# Side-chain replacements in a minibinder against a Polaromonas response regulator

The binder covers a surface of helices and neighboring loops on a two-component system response regulator from Polaromonas. The helices present a hydrophobic patch bordered by aspartates, while the loops are more polar and carry charges of both signs.

Target sequence: MRVKDTHHNTRKGHPSLKVFLVEDNVVLRNIIADALRDIPSVEVLFYADNEISATNWLSSNDSAWDLVVVDLHLKKGSGVGALSWCTTRRPEQRVVVLSGELTDAMRQKCLALRADAVFDKGTEMDDFLNYCKSLAA

Starting sequence of the 77-residue minibinder: MSEIDKQILSNLAKAEAALAKGKKFKKKVEDMAKKVGGKASKKKDQRLQIKMLTSFNNHELFLTQAEELRQIKAAQQ

The two are predicted to dock like this:
Amino acid sequence: MRVKDTHHNTRKGHPSLKVFLVEDNVVLRNIIADALRDIPSVEVLFYADNEISATNWLSSNDSAWDLVVVDLHLKKGSGVGALSWCTTRRPEQRVVVLSGELTDAMRQKCLALRADAVFDKGTEMDDFLNYCKSLAA
Amino acid sequence: MSEIDKQILSNLAKAEAALAKGKKFKKKVEDMAKKVGGKASKKKDQRLQIKMLTSFNNHELFLTQAEELRQIKAAQQ
């Protein structure tokens, strides 16, 4: 009997929030990733350090991620491009901006591009981590 | 002064401010490490390091933007 297909709790695998992090500063990326990994059921599995690498990965991996975290200020290119690539996504997928030097205009632009939330690294890191906790719960 | 010159100077001013901010947070990170001898709150230390590194990244960003604007100006002339 294949009633097991209706019992989601019996699925094989290890469900977790799969995070793709777009951040070009390696030290900062590692600190942010460590903070994320302290959240139960969060895995930071994918990284990009520039717009082209991020968009290439996203175009080829539309089912591999649950959360994209984008820094708008990249040395090579702009995070706005990666954010724009994510405007068409599945309902369970989330895209958030985690960036320094956020102006009100930049926040509004990100929201117009369908970002689910926008956080300033310097002042809203706890808000960002709480958002991720809610997704993983 | 042209609009592009204004943008170049604005980015340089922001770069200087970001550097000063980064140095301020760097001192706070160093003071925390010295004061508690490695028993600093993991969370507080992480937040200070993020602020420090973000400020230094902003410094580099504004310098890069100023240089890109200088190259655009030179190409237009």
């Amino acid at each position: 009997m294949r009633v097991k297909d209706t019992h989601h709790n019996t699925r094989k695998g290890h469900p977790s929030l799969k995070v793709f992090l777009v951040e070009d500063n390696v030290v900062l990326r590692n600190i942010i990733a460590d903070a994320l990994r302290d959240i139960p059921s969060v895995e930071v599995l994918f990284y990009a350090d520039n717009e082209i690498s991020a968009t290439n990965w996203l175009s080829s991996n539309d089912s591999a991620w649950d959360l994209v975290v984008v820094d708008l200020h990249l040395k090579k290119g702009s995070g706005v491009g990666a954010l724009s690539w994510c405007t068409t996504r599945r309902p369970e997928q989330r895209v958030v901006v985690l960036s320094g030097e956020l102006t009100d205009a930049m926040r509004q632009k990100c929201l117009a591009l369908r970002a689910d939330a926008v956080f300033d690294k310097g002042t809203e890191m706890d808000d960002f981590l709480n958002y991720c906790k809610s997704l993983a719960a | 002064m042209s609009e592009i010159d204004k943008q170049i100077l604005s980015n340089l001013a922001k770069a200087e401010a970001a550097l000063a901010k980064g140095k301020k947070f760097k001192k706070k990170v160093e003071d925390m490490a010295k004061k508690v001898g490695g028993k600093a709150s993991k969370k507080k230390d992480q937040r200070l390091q993020i602020k420090m590194l973000t400020s230094f990244n902003n410094h580099e960003l504004f310098l890069t933007q100023a240089e890109e604007l200088r190259q655009i100006k030179a190409a237009q002339q």

In the starting design, the contacts come from the binder's second helix. Binder Gln46, Gln49, Ile50 and Leu53 lie over the patch formed by target Val27, Leu28, Ile31 and Met125, and binder Lys42 and Arg47 pair with target Asp38 and Asp126. The helix then continues across the target's loops, past Lys121, Asn25, Glu101 and His73.

All structures and binding outcomes described here are computed predictions, and none comes from an experiment. Each round makes one or more replacements in the baseline, the best design up to that point, and compares the variant with it.

## Round 1: Asn11→Leu + Gln46→Phe

Binder Asn11, in the first helix, has no steady contact with the target, while Gln46 rests against target Ile31. Should both replacements be adopted, the target is predicted to be held more tightly, and the variant becomes the baseline.

Leu11 stays out of the interface. Phe46 reaches target Ala35, Met125 and Leu129 as well as Ile31, and binder Asn58 gains a hydrogen bond to target Glu101. Binder Arg47 and Ile50 lose their packing against target Met125 and Leu28, respectively. Wider hydrophobic coverage may contribute, but it comes at a cost to neighboring contacts, and neither replacement can be credited alone.

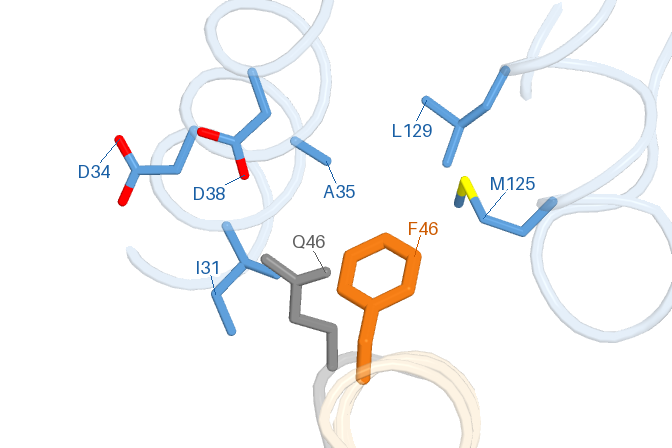
Gln46→Phe beside target Ile31, Ala35, Met125 and Leu129, with the old side chain in gray, the new one in orange and target residues in blue. In every panel, a dashed line is a polar contact in that particular model; the description keeps to bonds found in a majority of the models.

## Round 2: Thr54→Trp + Asn58→Lys

Binder Thr54 lies against target Lys121, and binder Asn58 touches and hydrogen-bonds to target Glu101. With the baseline as reference, predicted affinity following these replacements decreases sharply, and neither is kept.

The variant cannot be placed reliably on the target, so its contacts are unknown. Tryptophan may be too large for the space that threonine occupies, although the change at position 58 could also contribute.

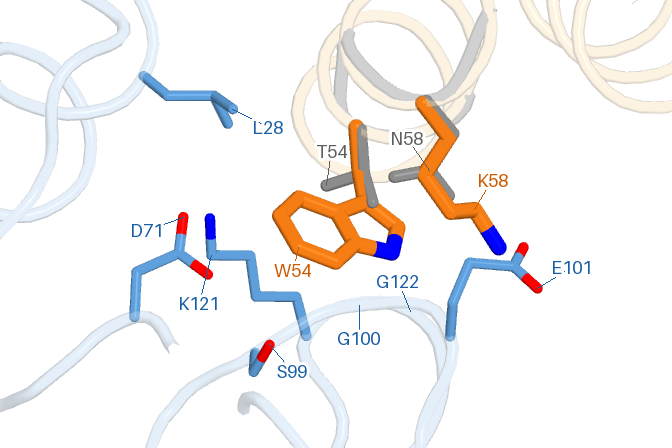
Thr54→Trp + Asn58→Lys, overlaid on the earlier design's pose, near target Gly100, Glu101 and Lys121.

## Round 3: Gln71→Glu

Binder Gln71 sits toward the end of the second helix and makes no lasting contact with the target. Its replacement by glutamate has essentially no effect on modelled binding, so the baseline stands.

Glu71 is likewise clear of the target, and the only contact gained is between binder Gln49 and target Ile31. The added charge is probably too remote to matter.

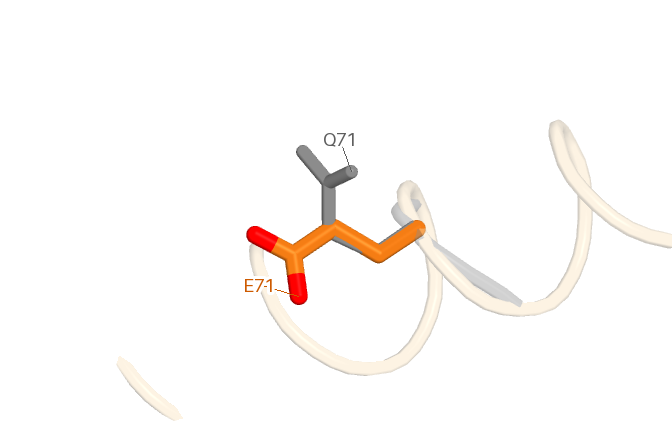
Gln71→Glu, with the old binder overlaid on the new pose and no target residue near enough to be drawn.

## Round 4: Arg47→Tyr + Thr54→Trp

Binder Arg47 forms a salt bridge with target Asp126, and binder Thr54 contacts target Lys121. The variant with aromatic residues at both positions is predicted to be a far worse binder than the baseline and is set aside.

No dependable model of the complex emerges. Tyrosine cannot form the salt bridge, and Trp54 now appears in two large losses. This strengthens the suspicion of crowding at position 54 without isolating it.

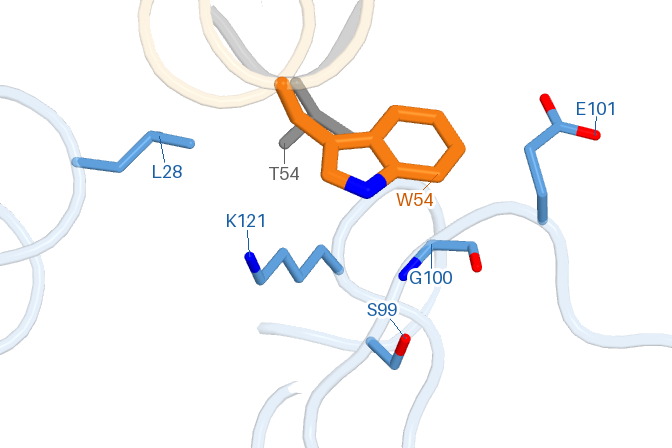
Thr54→Trp among target Leu28, Ser99, Gly100, Glu101 and Lys121.

## Round 5: Arg47→Leu + Glu60→Trp

Both original residues form salt bridges, binder Arg47 with target Asp126 and binder Glu60 with target Lys75. The variant is expected to show binding about on par with the baseline, which remains in place.

Leu47 lies against target Met125 and Asp126, while Trp60 finds no stable partner. Binder Lys43 takes up a salt bridge with target Asp126, and binder Ile50 loses contact with target Ile31. The new packing and the substitute charge pair plausibly offset what is lost.

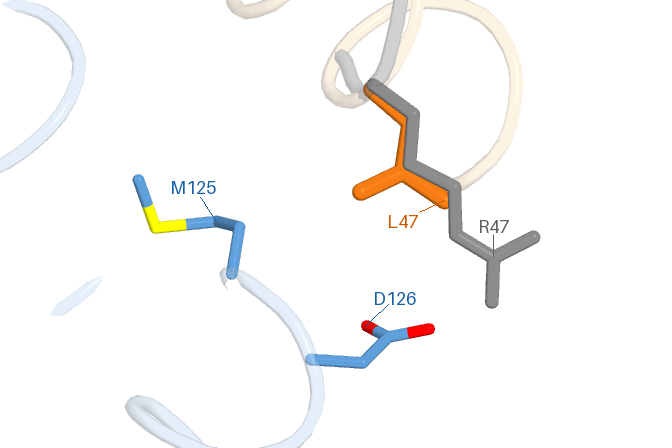
Arg47→Leu next to target Met125 and Asp126.

## Round 6: Lys43→Tyr + Glu60→Gly + Phe62→Ile

Binder Lys43 grazes target Asp126, Glu60 pairs with target Lys75, and Phe62 leans on target Glu101. The triple variant loses affinity in the prediction and is not carried forward.

Its position on the target is uncertain. Since round 5 tolerates losing the Glu60 salt bridge, other causes seem likelier: glycine may loosen the helix, isoleucine may not reach as far as phenylalanine, or tyrosine may fit poorly.

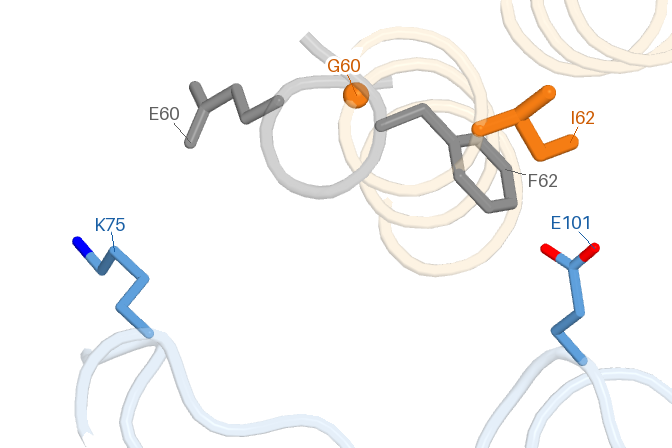
Glu60→Gly and Phe62→Ile with target Lys75 and Glu101.

## Round 7: Arg47→Met + Lys51→Leu + Thr54→Glu

Binder Arg47, Lys51 and Thr54 occupy successive helical turns and contact target Asp126, Gly122 and Lys121, respectively. Should these replacements be adopted, the target is expected to be held much more weakly. The baseline is unchanged.

The variant has no well-defined binding mode. Glutamate might seem a natural partner for target Lys121, but it is longer than threonine and costly to shield from water. Position 54 is again involved in a large loss, though the removal of two positive charges could matter as much.

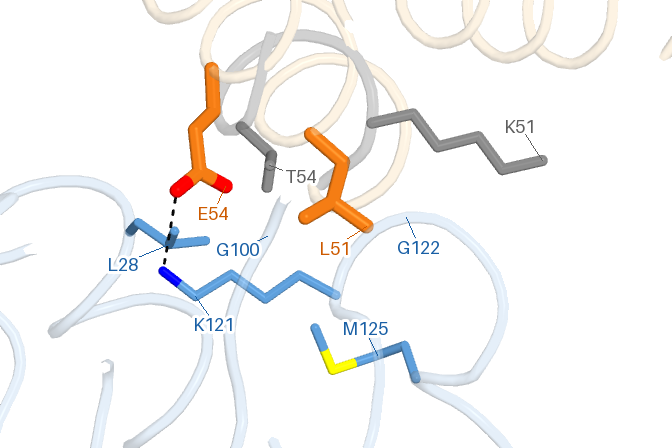
Lys51→Leu and Thr54→Glu near target Lys121, Gly122 and Met125.

## Round 8: Leu53→Ile

Binder Leu53 sits against target Val27 and Leu28. Exchanging it for its isomer is computed to be unfavorable for binding, and leucine stays.

The modelled complex is too uncertain to supply new contacts. Because size and hydrophobicity hardly change, shape is the likely cause. Isoleucine branches closer to the backbone, which may spoil the fit and also suits a helix less well.

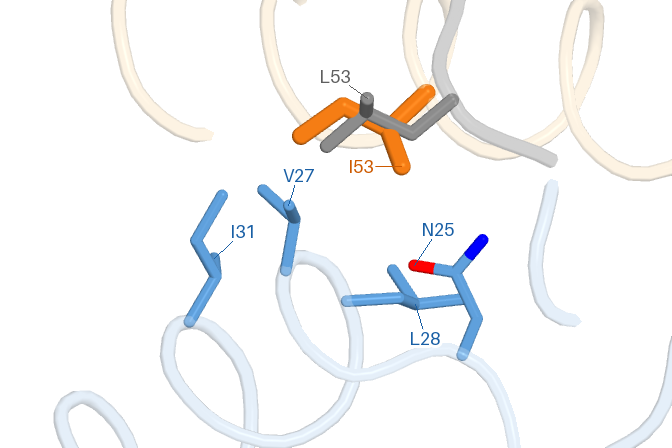
Leu53→Ile facing target Asn25, Val27, Leu28 and Ile31.

## Round 9: Arg47→Glu

This replacement reverses the charge of binder Arg47, the salt-bridge partner of target Asp126. It is predicted to be strongly unfavorable for binding and is not retained.

No reliable arrangement of the two proteins is found, but repulsion between binder Glu47 and target Asp126 is a reasonable inference. Together with round 5, this suggests that the position can accept a neutral leucine much more readily than a negative charge.

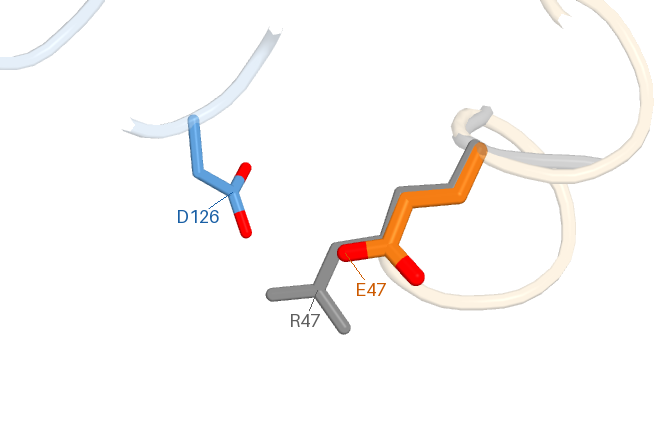
Arg47→Glu beside target Asp126.

## Round 10: Asn57→Asp

Binder Asn57 hydrogen-bonds to target Asn25 and lies against both that residue and target Leu28. The aspartate variant is modelled as a better binder than the baseline and takes its place.

Asp57 keeps the hydrogen bond and packing with target Asn25, but leaves Leu28 and sits near the like charge of target Glu23. Binder Lys51 gains a hydrogen bond to the backbone of target Gly122, while binder Glu60 loses its salt bridge with target Lys75. A charged acceptor may strengthen the bond to Asn25, but these mixed changes do not fully explain the gain.

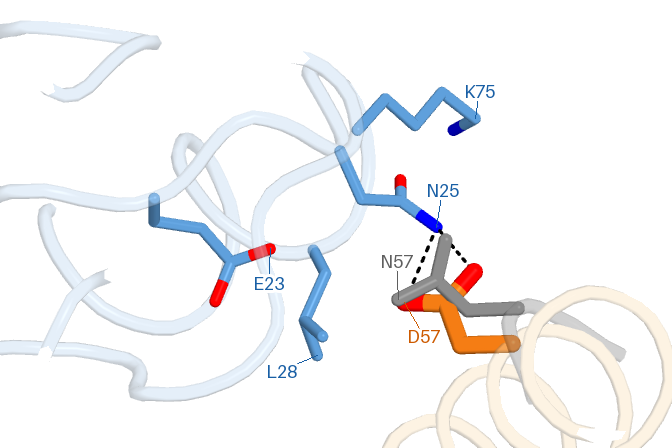
Asn57→Asp among target Glu23, Asn25, Leu28 and Lys75.

## Round 11: Phe46→Arg + Asn58→Tyr + Leu61→Asn

Binder Phe46 covers target Ile31, Ala35, Met125 and Leu129. Binder Asn58 now only brushes target Gly100 and Glu101, and Leu61 rests on target His73. The variant is expected to show far weaker binding than the baseline and is dropped.

Its contacts cannot be assigned with confidence. Arginine would bring a charge to a hydrophobic patch, tyrosine would add bulk beside a loop, and asparagine would offer His73 less nonpolar surface. Any of these could contribute.

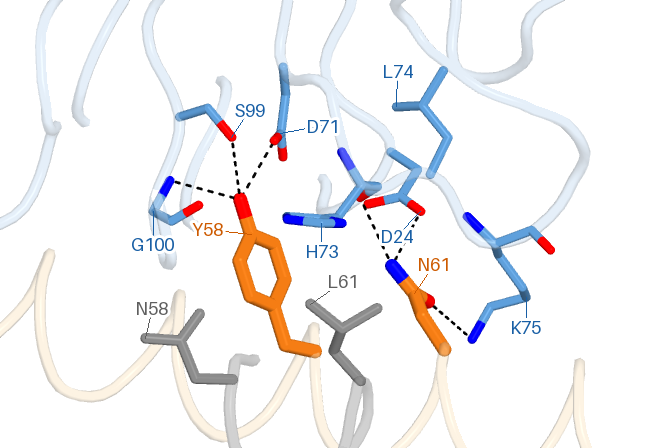
Asn58→Tyr and Leu61→Asn near target Asp71, His73, Lys75 and Gly100.

## Round 12: Leu11→Asn + Lys24→Met + Phe46→Glu

Binder Leu11 and Lys24 belong to the first helix and have no persistent target contacts, whereas Phe46 lies on the patch around target Ile31. With all three replaced, the binder loses much of its predicted affinity, so the baseline holds.

No trustworthy pose results. Glu46 is the most plausible cause, as the only replacement at the interface: it would put a carboxylate on nonpolar surface near target Asp38. Effects from the first helix cannot be excluded.

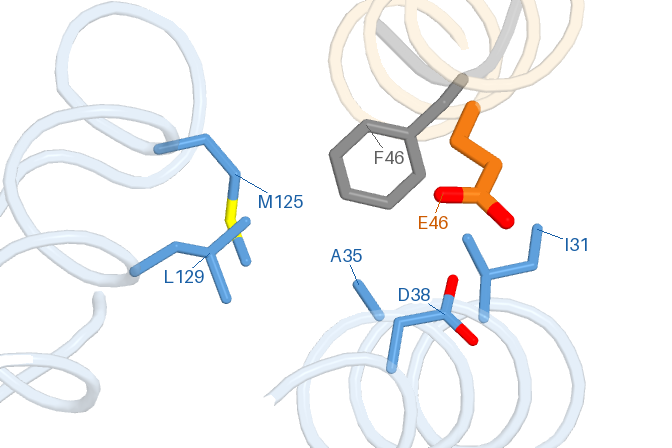
Phe46→Glu with target Ile31, Ala35, Asp38, Met125 and Leu129.

## Round 13: Phe46→Gln

Binder Phe46, in contact with target Ile31, Ala35, Met125 and Leu129, returns to the starting glutamine. Should this replacement be adopted, the target is predicted to be held more tightly. The variant becomes the baseline, with Leu11 and Asp57 retained.

Gln46 touches only target Ile31. Binder Ile50 regains its contact with target Leu28, while binder Asp57 loses its packing against target Asn25. The smaller side chain may let the helix settle better around Ile50. Round 1 makes the opposite exchange, but together with Asn11→Leu and before Asp57 is present, so the preference at position 46 may depend on the surrounding sequence.

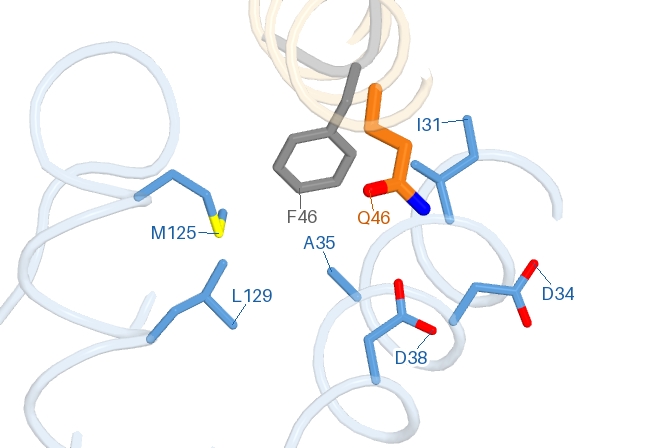
Phe46→Gln beside target Ile31, Ala35, Met125 and Leu129.

## Round 14: Gln46→Ser + Arg47→Gly + Gln49→Ile

Binder Gln46 and Gln49 both touch target Ile31, and binder Arg47 lies along target Met125 while pairing with Asp126. Relative to the baseline, computed affinity following these replacements decreases greatly, and none is kept.

The variant has no convincing placement on the target. Serine and glycine would remove packing surface and a salt bridge, and all three new residues favor a helix less than those they replace. The loss may reflect both effects.

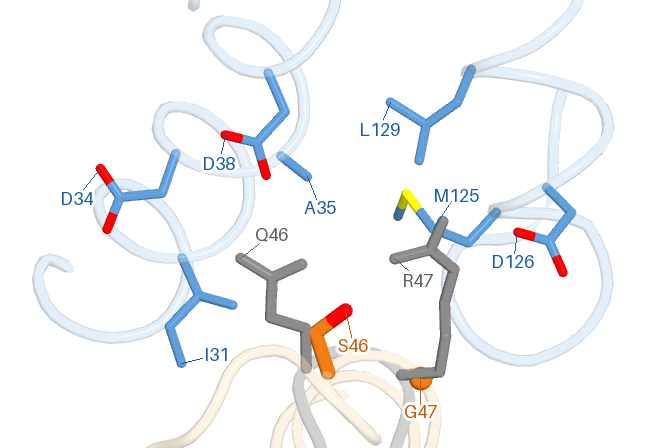
Gln46→Ser and Arg47→Gly, overlaid on the earlier design's pose, near target Ile31, Met125 and Asp126.

## Round 15: Ile50→Ala + Leu53→Glu + Leu61→Lys

Binder Ile50 contacts target Leu28, Ile31 and Met125. Binder Leu53 meets target Val27 and Leu28, and binder Leu61 meets target His73 and Glu101. The combined replacement is highly unfavorable for predicted binding, and the baseline stays.

The bound geometry is unresolved. Shortening one hydrophobic side chain and charging two others probably dismantles much of the nonpolar interface, although their shares cannot be separated.

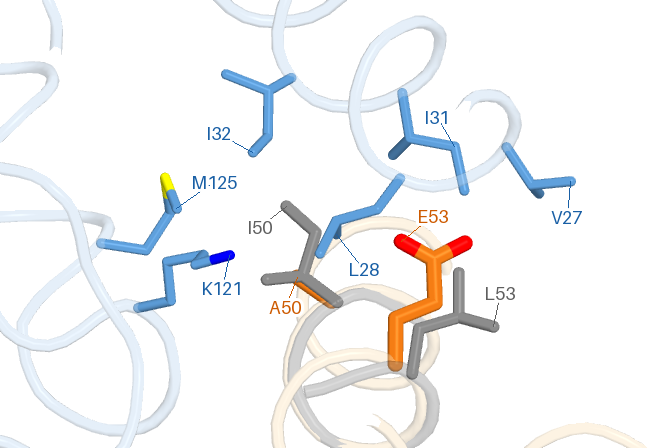
Ile50→Ala and Leu53→Glu, overlaid on the earlier design's pose, with target Val27, Leu28, Ile31 and Met125.

## Round 16: Leu11→Asn + Lys43→Ala + Gln65→Arg

Binder Leu11 and Gln65 make no steady contact with the target, and Lys43 only skims target Asp126. The variant is predicted to be a better binder than the baseline, and all three replacements are carried forward.

Asn11 and Ala43 do not engage the target, while Arg65 lightly touches target His73 and Glu101. Attraction between arginine and Glu101 may help, as may alanine's preference for helices. Such faint contacts leave the source of the gain unsettled.

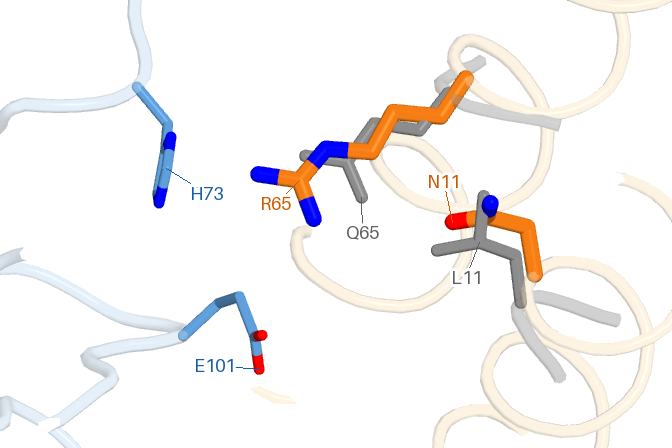
Gln65→Arg and Leu11→Asn, shown with target His73 and Glu101.

## The resulting design: Lys43→Ala + Asn57→Asp + Gln65→Arg

The round 16 variant is the best of the series, with predicted binding far better than that of the starting design and a confidently modelled interface. It differs from the start only at positions 43, 57 and 65, since positions 11 and 46 have returned to their original residues.

Final sequence: MSEIDKQILSNLAKAEAALAKGKKFKKKVEDMAKKVGGKASKAKDQRLQIKMLTSFDNHELFLTRAEELRQIKAAQQ

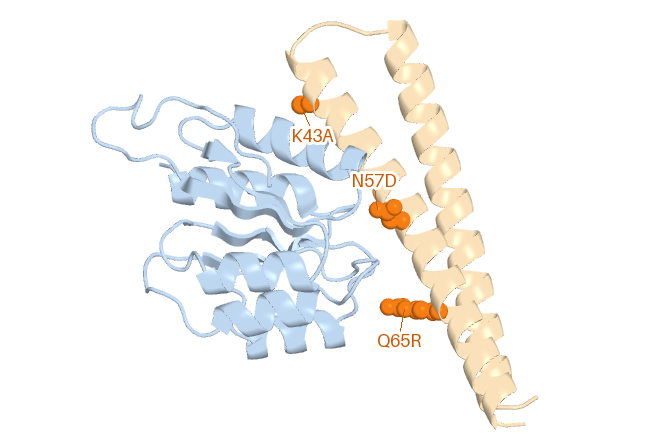
The whole final complex, with the target in pale blue, the binder in pale orange and the side chains that differ from the start as orange spheres.

## What the target wants from a binder

The predictions favor a helix that lays aliphatic side chains on the target's hydrophobic patch. Binder Ile50 covers target Leu28, Ile31 and Met125, and binder Leu53 covers target Val27 and Leu28, where even isoleucine does worse. Glutamines at binder positions 46 and 49 flank target Ile31. With Asp57 present, Gln46 is preferred to phenylalanine despite touching less of the target.

Around this center, the favored design pairs binder Lys42 and Arg47 with target Asp38 and Asp126, and binder Lys51 with the backbone of target Gly122. Aspartate is preferred to asparagine at binder position 57, opposite target Asn25. Over the loops, the binder keeps a compact Thr54 against target Lys121, with its Asn58, Leu61 and Phe62 on the surface formed by target His73 and Glu101. Binder Ala43 and Arg65 are supported only as a group with Asn11.

The predictions argue most directly against a negative charge at binder position 47 and isoleucine at 53. On the weaker evidence of combined replacements, they also disfavor bulky or acidic residues at 54, charges at 46, 53 or 61, a shortened side chain at 50, and glycine within the binding helix.